# Designing a minibinder against a putative TetR family regulator

How does a small protein hold on to a helical surface where arginine and lysine lie among alanine, leucine and proline? The charged tips need polar partners or water, while the carbon-rich patches between them need close-fitting nonpolar cover. That is the problem posed by this site on a putative TetR family transcriptional regulator from Gordonia hirsuta.

The target, possibly one domain of the protein: MLDAAAQVLVEEGYANFTVNAVTRRAGASKSTVYSWFGNREGLLQAVVNTHYDRSSEWLRPHPDGPRKALLRFAAALIQSLQDDLAVAITRAAMSAPELRKIQLAGGYGRVQPLTAEFLRQAARAGDLRIDDPDAAAKAFFGLVVQDDQVLRLLGEARLTPQEVRVRAEFAVGAFFRVYAP

The starting binder, 69 residues long: SDEDEIVAAFERFAEEHKPDPRNLGVYGVDLFDDVEDYMRDGLSLADAIERALRRLARAVEADERRAAQ

Computed backbone of the complex, before any changes:
């Protein structure tokens, strides 16, 4: 069900995202959708929540230290935002106020505080020098994300895995130069 | 170049193993770090790539087992 819903959103857009289109794709009944998801908006919320479900796990301590942890996190973040579903959700949220709230809560609102807490702990350990962990987390996202979402919305292709790696290395390198202990 | 050879090896690995595309960025980072570490330890580029890809294959299998739960 949710895989079919995601495909409809990506391939046909938000305007064509209907219970009919999803149930045709999934080979399922409309009553199943209404029973499990309530309505069109509930189905769409489930798609968005499933896409960001694992985002809190992207930033974990690493035996090789906070630089490696942040490098892996940057690569995961860039790759996630390049995903066709992430682009489709963002495009839909530009027109749908209910999606804006879901997108902010599920993506930014979940990941930003975890990043700030990770950076706070790294600063306490002496690995970084940070006066304002919330500001540092925003700076980290800025270095990592750059204009990727805008360019994807304008139709540019995904970054290759090589380009993701090079971007992540640049972002983390620049971040550590700014916040060097 | 060493980078071109590592990229080519990663691309062949991805075609053969077909890992989750959402993880390719992280896998690429891990592979490059491992190759650099192995070469710093004295391995040739070819041997470093071979060892790093074996480690990557195990990490991919572990990730896929967790996802299948």
């Amino acid at each position: 069900m949710l895989d079919a819903a995601a495909q409809v959103l990506v391939e046909e857009g938000y305007a064509n995202f209907t219970v009919n289109a999803v149930t045709r794709r999934a080979g399922a009944s409309k009553s199943t959708v209404y029973s499990w998801f309530g309505n069109r908006e509930g189905l769409l919320q489930a798609v968005v929540n499933t896409h960001y479900d694992r985002s809190s796990e992207w930033l974990r301590p690493h035996p090789d230290g906070p630089r490696k942890a942040l490098l892996r996190f940057a690569a995961a973040l860039i790759q996630s935002l390049q995903d066709d579903l992430a682009v489709a959700i963002t495009r839909a949220a530009m027109s749908a106020p209910e999606l804006r709230k879901i997108q902010l809560a599920g993506g930014y609102g979940r990941v930003q505080p975890l990043t700030a807490e990770f950076l706070r702990q790294a600063a306490r350990a002496g690995d970084l020098r940070i006066d304002d962990p919330d500001a540092a987390a925003k700076a980290f996202f800025g270095l990592v994300v750059q204009d990727d979402q805008v360019l994807r919305l304008l139709g540019e292709a995904r970054l290759t895995p090589q380009e993701v790696r090079v971007r992540a290395e640049f972002a983390v390198g620049a971040f550590f130069r700014v916040y060097a202990p | 170049s060493d980078e071109d050879e590592i990229v080519a090896a990663f691309e062949r690995f991805a075609e053969e193993h077909k890992p989750d595309p959402r993880n390719l960025g992280v896998y690429g980072v891990d592979l490059f770090d491992d190759v650099e570490d192995y070469m710093r330890d004295g391995l040739s580029l070819a041997d470093a790539i071979e060892r790093a890809l074996r480690r990557l294959a195990r990490a991919v299998e572990a990730d896929e087992r967790r996802a299948a739960q």

All structures and binding outcomes here are computed, and none is measured. The binder initially meets the target mainly through its second helix, with help from its first. Each mutant is made from, and compared with, the best design so far, called the template. Changes are always in the binder.

1. The binder's Arg22, in helix 2, only grazes the target's Gln79 and Asp83. If the template acquires arginine 22 to leucine, which way would predicted binding move? Upward, most likely. Leu22 rests against the target's Arg54 and Asp83. Leucine probably covers the carbon portions of these side chains while removing a positive charge near Arg54. This mutant becomes the template.

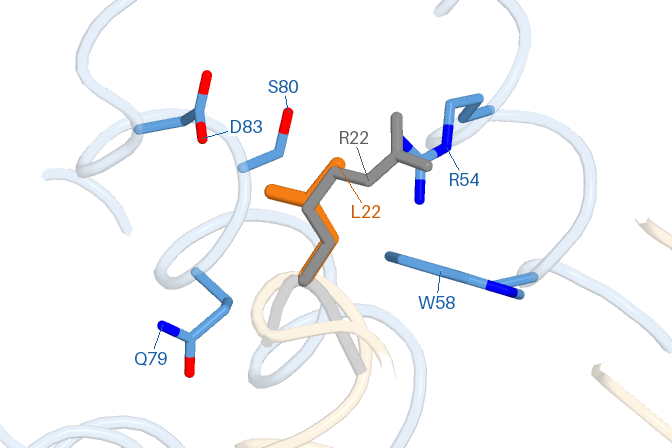
Arginine 22 to leucine near the target's Arg54, Gln79 and Asp83, with the old side chain gray, the new one orange and target residues blue. Here and below, any dashes link polar atoms that lie close in one sampled model; a bond that most other predictions lack is treated as absent in the text.

2. In helix 2, Pro21 brushes the target's Gln79, Leu22 lies against its Arg54 and Asp83, and Val29 against its Leu71 and Arg165. Is predicted binding better after proline 21 to glutamate, leucine 22 to asparagine and valine 29 to isoleucine? No, it is far worse, and no reliable complex emerges. Polar asparagine may forfeit leucine's packing, but this mutant cannot separate the three changes.

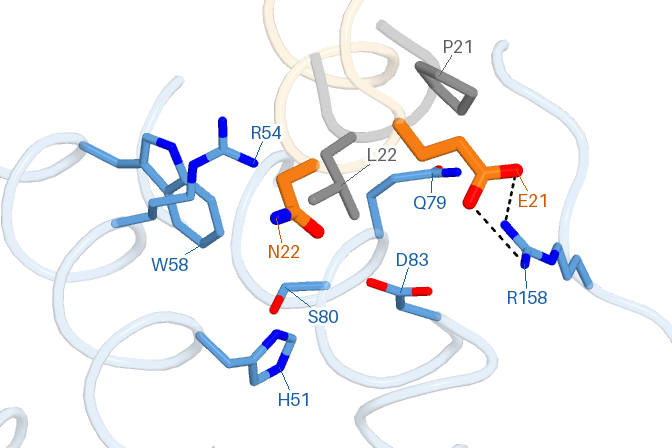
Leucine 22 to asparagine and proline 21 to glutamate, with the target's Arg54, Gln79 and Asp83.

3. The binder's loop residue Asp20 forms a salt bridge with the target's Arg54. Val29 contacts the target's Leu71 and Arg165, and Phe32, also in helix 2, leans on that same arginine. Up, down or flat: predicted binding after aspartate 20 to alanine, valine 29 to isoleucine and phenylalanine 32 to serine? Far down, with no dependable placement of the binder. A charge pair and an aromatic ring vanish together, and either loss might matter.

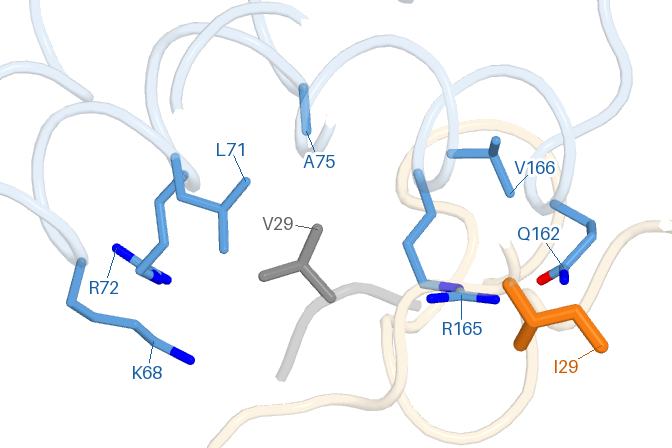
Valine 29 to isoleucine, laid onto the template's pose, near the target's Leu71, Arg72 and Arg165.

4. Val26, in helix 2, nestles against the target's Arg72, Ala75 and Ala76. With valine 26 to tryptophan, where would predicted binding go? Steeply downward. The model finds no convincing arrangement for the pair. The small alanines presumably let the helices approach closely, leaving space for valine but too little for a double ring.

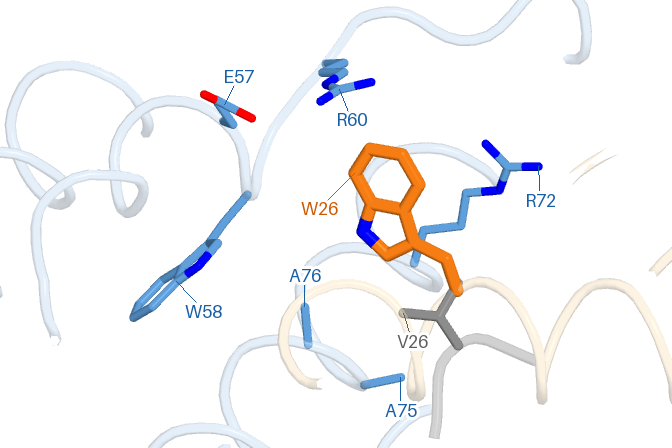
Valine 26 to tryptophan among the target's Trp58, Arg72, Ala75 and Ala76.

5. Phe32 lies along the target's Arg165. Is predicted binding better after phenylalanine 32 to serine alone? No, it is much worse, and the binder's position becomes uncertain. An aromatic face can cover arginine's chain and flat charged group, which serine is probably too small to do. This change would suffice to explain the result for mutant 3.

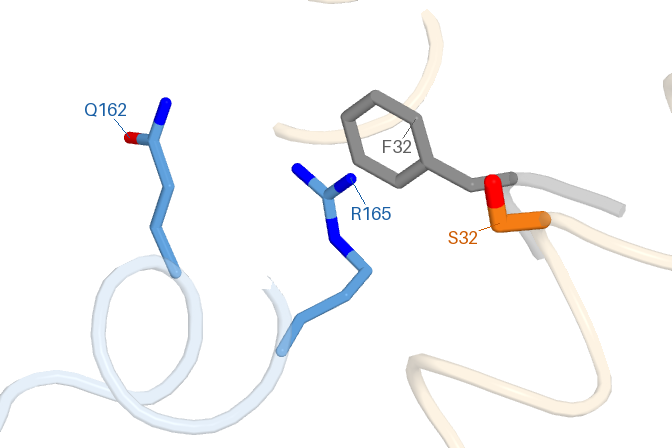
Phenylalanine 32 to serine beside the target's Gln162 and Arg165.

6. Glu3, in helix 1, makes a hydrogen bond to the target's Gln162 and a salt bridge with its Arg165. Does predicted binding go up, down or stay flat after glutamate 3 to aspartate? Down. Asp3 only skims both partners. It has the same charge on a chain one carbon shorter, so reach appears to matter.

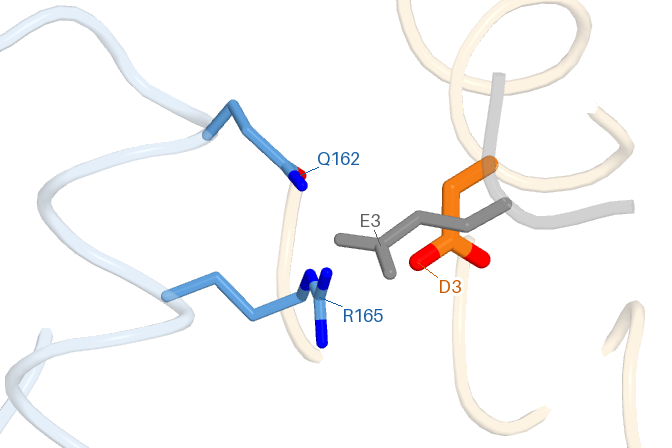
Glutamate 3 to aspartate, with the target's Gln162 and Arg165.

7. Val29 sits against the target's Leu71 and Arg165. Suppose the template takes valine 29 to phenylalanine: which way would predicted binding move? Sharply downward. Phe29 keeps Leu71 but trades Arg165 for Lys68 and Arg72. The binder's Leu24 loses the target's Pro161, Gly25 its hydrogen bond to Gln79, and Val26 its contact with Ala76. The binder's Asn23 gains a hydrogen bond to Trp58, but its Asp33 and Arg66 approach like charges on the target, Asp64 and Arg60. The ring seems to lever the helix out of position.

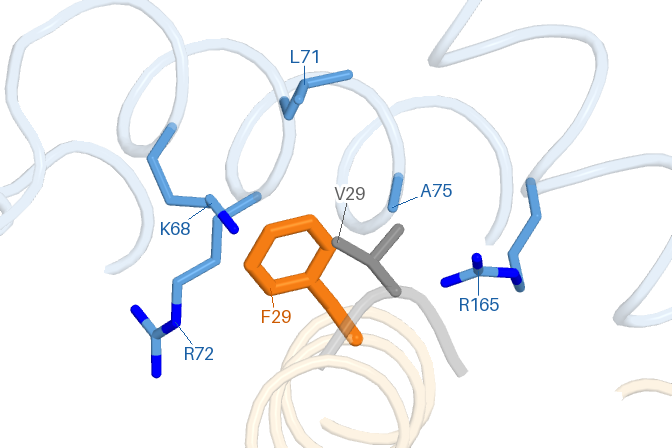
Valine 29 to phenylalanine among the target's Lys68, Leu71, Arg72 and Arg165.

8. Phe10, in helix 1, has only glancing contact with the target's Pro161. Is predicted binding better after phenylalanine 10 to tyrosine? No, it is far worse, and no trustworthy complex forms. So light a contact hardly explains this. Perhaps the ring fits snugly within the binder, where an added hydroxyl is unwelcome.

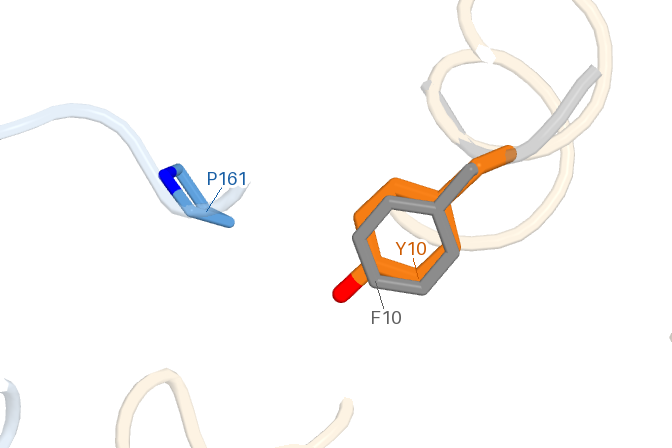
Phenylalanine 10 to tyrosine, laid onto the template's pose, near the target's Pro161.

9. Asp20 pairs with the target's Arg54, the backbone of Gly25 in helix 2 hydrogen-bonds to its Gln79, and Phe32 covers its Arg165. Up, down or flat: predicted binding after aspartate 20 to glutamate, glycine 25 to leucine and phenylalanine 32 to glutamate? Down a long way, with the docking left unresolved. Leucine may crowd the backbone contact, and glutamate may be a poor substitute for the ring despite complementing arginine's charge. Neither effect is isolated.

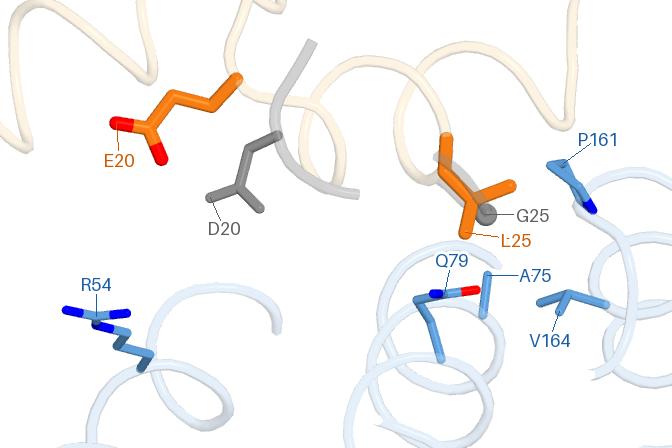
Glycine 25 to leucine and aspartate 20 to glutamate, with the target's Arg54, Ala75, Gln79 and Pro161.

10. The template still has Phe32 against the target's Arg165. If it acquires phenylalanine 32 to proline, where would predicted binding head? Far downward. The model cannot settle on a bound position. Like serine, proline gives up the aromatic face, and it probably also distorts helix 2 because it cannot donate a backbone hydrogen bond.

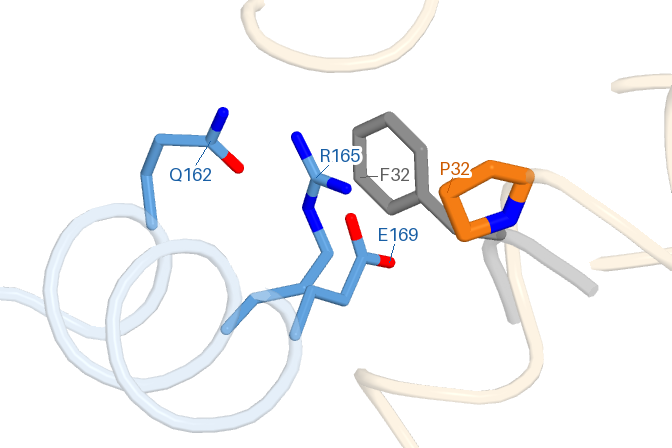
Phenylalanine 32 to proline near the target's Gln162, Arg165 and Glu169.

11. Tyr38, in helix 2, has no lasting contact with the target. Is predicted binding better after tyrosine 38 to phenylalanine? Better, yes. Phe38 also stays clear of the target, and the only new feature is the binder's Arg66 approaching the target's like-charged Arg60. The contacts do not explain the gain, though losing the hydroxyl might improve the binder's own packing. This mutant becomes the template.

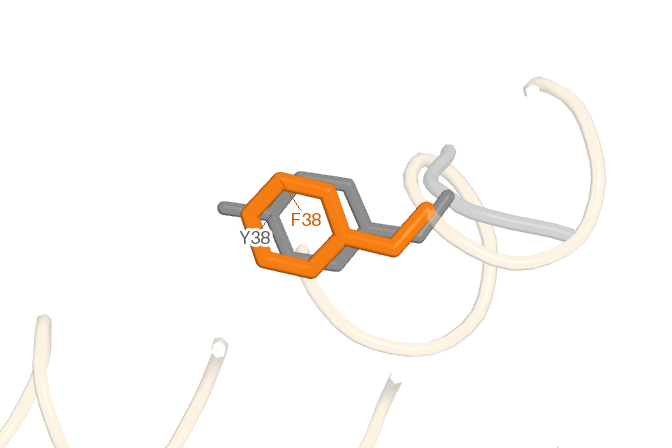
Tyrosine 38 to phenylalanine, with no target residue close enough to be drawn.

12. Gln69, at the binder's tail, makes no consistent contact with the target. Up, down or flat: predicted binding after glutamine 69 to arginine? Essentially flat. Arg69 finds no steady partner either, and its charge presumably points into water. The template keeps glutamine.

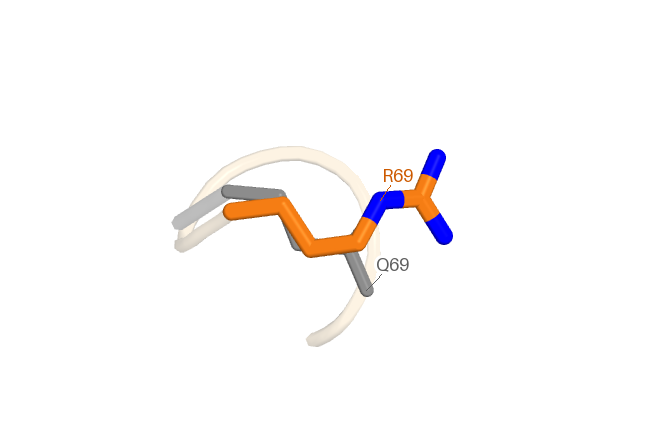
Glutamine 69 to arginine, with no target residue within drawing range.

13. Glu3 bonds to the target's Gln162 and Arg165, Phe32 rests on that arginine, and Arg66, in helix 3, lies near the target's Arg60. Given glutamate 3 to leucine, phenylalanine 32 to lysine and arginine 66 to asparagine, which way would predicted binding move? Strongly downward, leaving no credible complex. Any relief of repulsion at Arg60 is probably outweighed at Arg165, which loses its acid and its ring and is offered a positive charge. The individual contributions remain unknown.

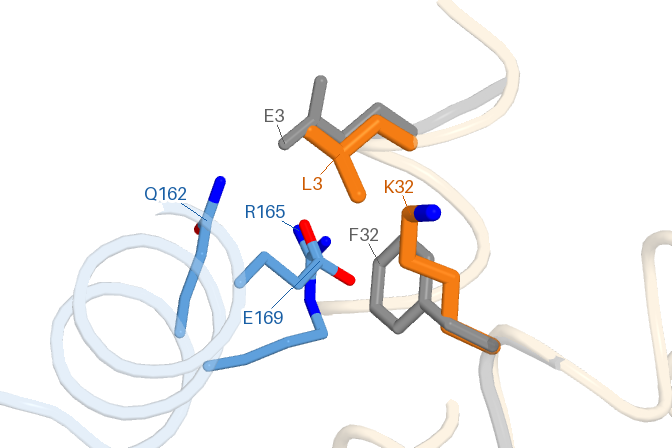
Glutamate 3 to leucine and phenylalanine 32 to lysine, laid onto the template's pose, near the target's Gln162 and Arg165.

14. Val29 touches both the target's Leu71 and its Arg165. Is predicted binding better after valine 29 to glutamate? No, it is much worse, and the binder has no well-defined seat. Although positive charges surround the spot, the acid would probably be buried against leucine, at a heavy cost in lost hydration.

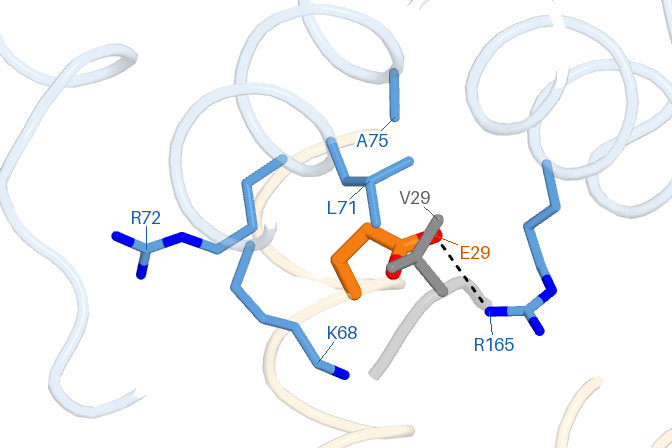
Valine 29 to glutamate among the target's Lys68, Leu71, Arg72 and Arg165.

15. Gly25 hydrogen-bonds to the target's Gln79 through its backbone. Does predicted binding rise, fall or hold after glycine 25 to phenylalanine? It falls a long way, and no reliable docking is found. Glycine's lack of a side chain likely permits the close approach, a reading that also fits the leucine in mutant 9.

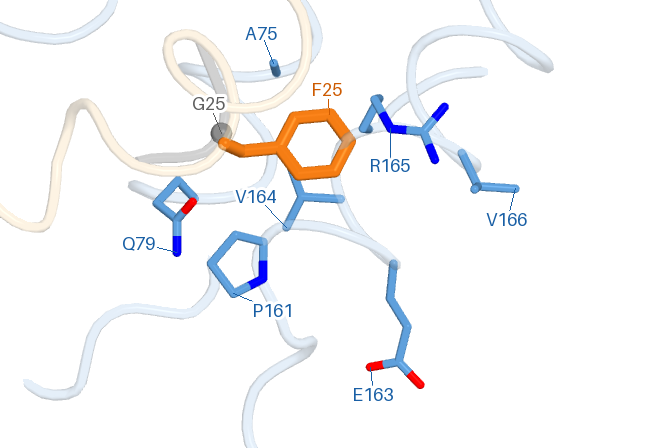
Glycine 25 to phenylalanine, laid onto the template's pose, near the target's Ala75, Gln79, Pro161 and Val164.

16. In helix 2, Pro21 grazes the target's Gln79, Gly28 scarcely meets its Arg165, and Val29 contacts its Leu71 and Arg165. If the template acquires proline 21 to glutamate, glycine 28 to leucine and valine 29 to isoleucine, where would predicted binding go? Upward, by a large margin. Leu28 fits against the target's Pro161, Gln162 and Arg165, while Ile29 keeps valine's partners. Glu21 and the binder's Leu24 gain backbone hydrogen bonds to Gln79, and the binder's Asp33 is no longer near the target's like-charged Glu169. Leucine plausibly fills a gap and steadies the helix, but no change can be credited alone. The changes at 21 and 29 also appear in mutant 2, which casts suspicion on its Asn22, although the backgrounds differ. This mutant becomes the template.

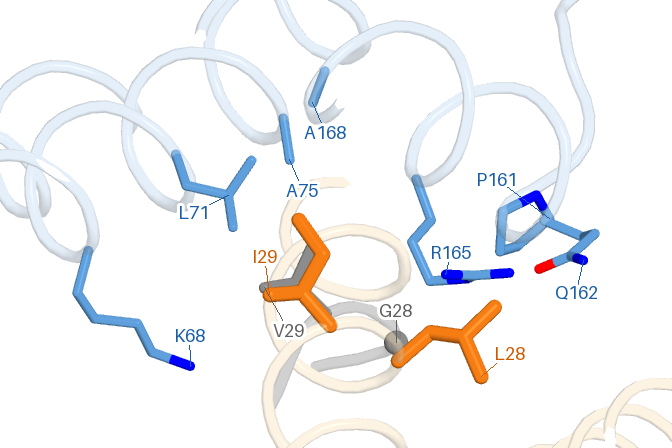
Valine 29 to isoleucine and glycine 28 to leucine, with the target's Leu71, Pro161, Gln162 and Arg165.

17. Phe10 lightly touches the target's Pro161. Is predicted binding better after phenylalanine 10 to valine? No, it is worse. Val10 has no steady contact with the target. Taken with the tyrosine result, this suggests a space sized for phenylalanine, which valine underfills.

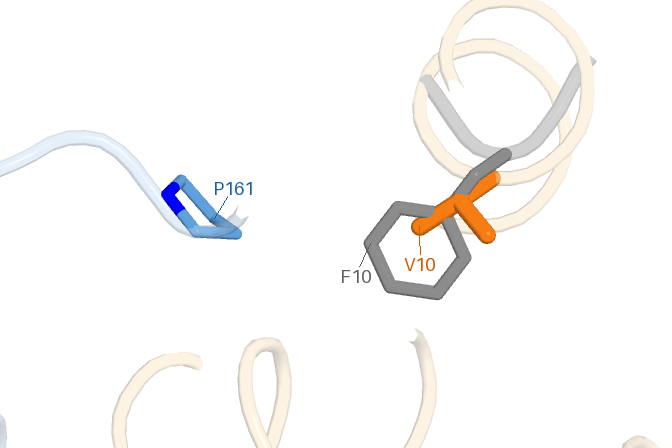
Phenylalanine 10 to valine near the target's Pro161.

The best design overall is mutant 16, which carries Glu21, Leu22, Leu28, Ile29 and Phe38. Its interface is modelled with confidence, and it is predicted to bind far better than the starting design.

Its sequence: SDEDEIVAAFERFAEEHKPDELNLGVYLIDLFDDVEDFMRDGLSLADAIERALRRLARAVEADERRAAQ

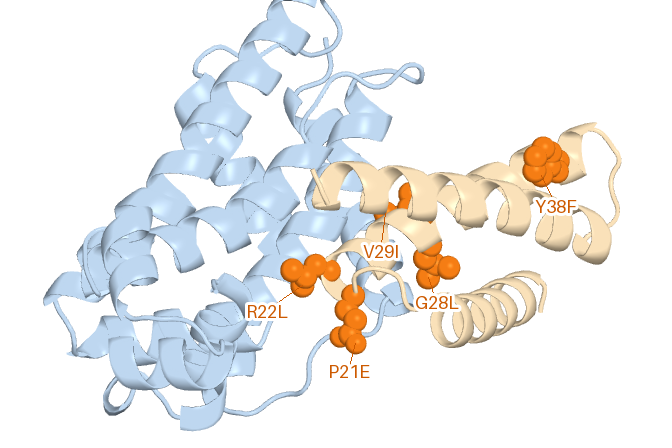
The final complex, with the target pale blue, the binder pale orange and side chains that differ from the start as orange spheres.

What does this target want? The predictions favor a closely fitted helix 2 with a nonpolar center. On the binder, that means glycine at 25, compact valine at 26, and valine or isoleucine at 29 against the target's Leu71. Leucine at 22 covers the target's Arg54 and Asp83, and leucine at 28, tested only with other changes, reaches its Pro161 and Gln162. The target's Arg165 gathers the binder's Leu28, Ile29 and Phe32, along with Glu3, whose full length seems necessary.

Polar contacts border this center. The binder's Asp20 pairs with the target's Arg54, Asp30 with Lys68 and Arg72, and Asp33 with Lys68, though none of these acids is tested alone. The binder's backbone at 21, 24 and 25 bonds to the target's Gln79, and its Asn23 to Trp58. Phenylalanine is favored at 10 and 38, possibly for the binder's own packing.

The predictions argue against bulky rings at 25, 26 or 29, an acid at 29, a shorter acid at 3, and giving up phenylalanine at 10 or 32.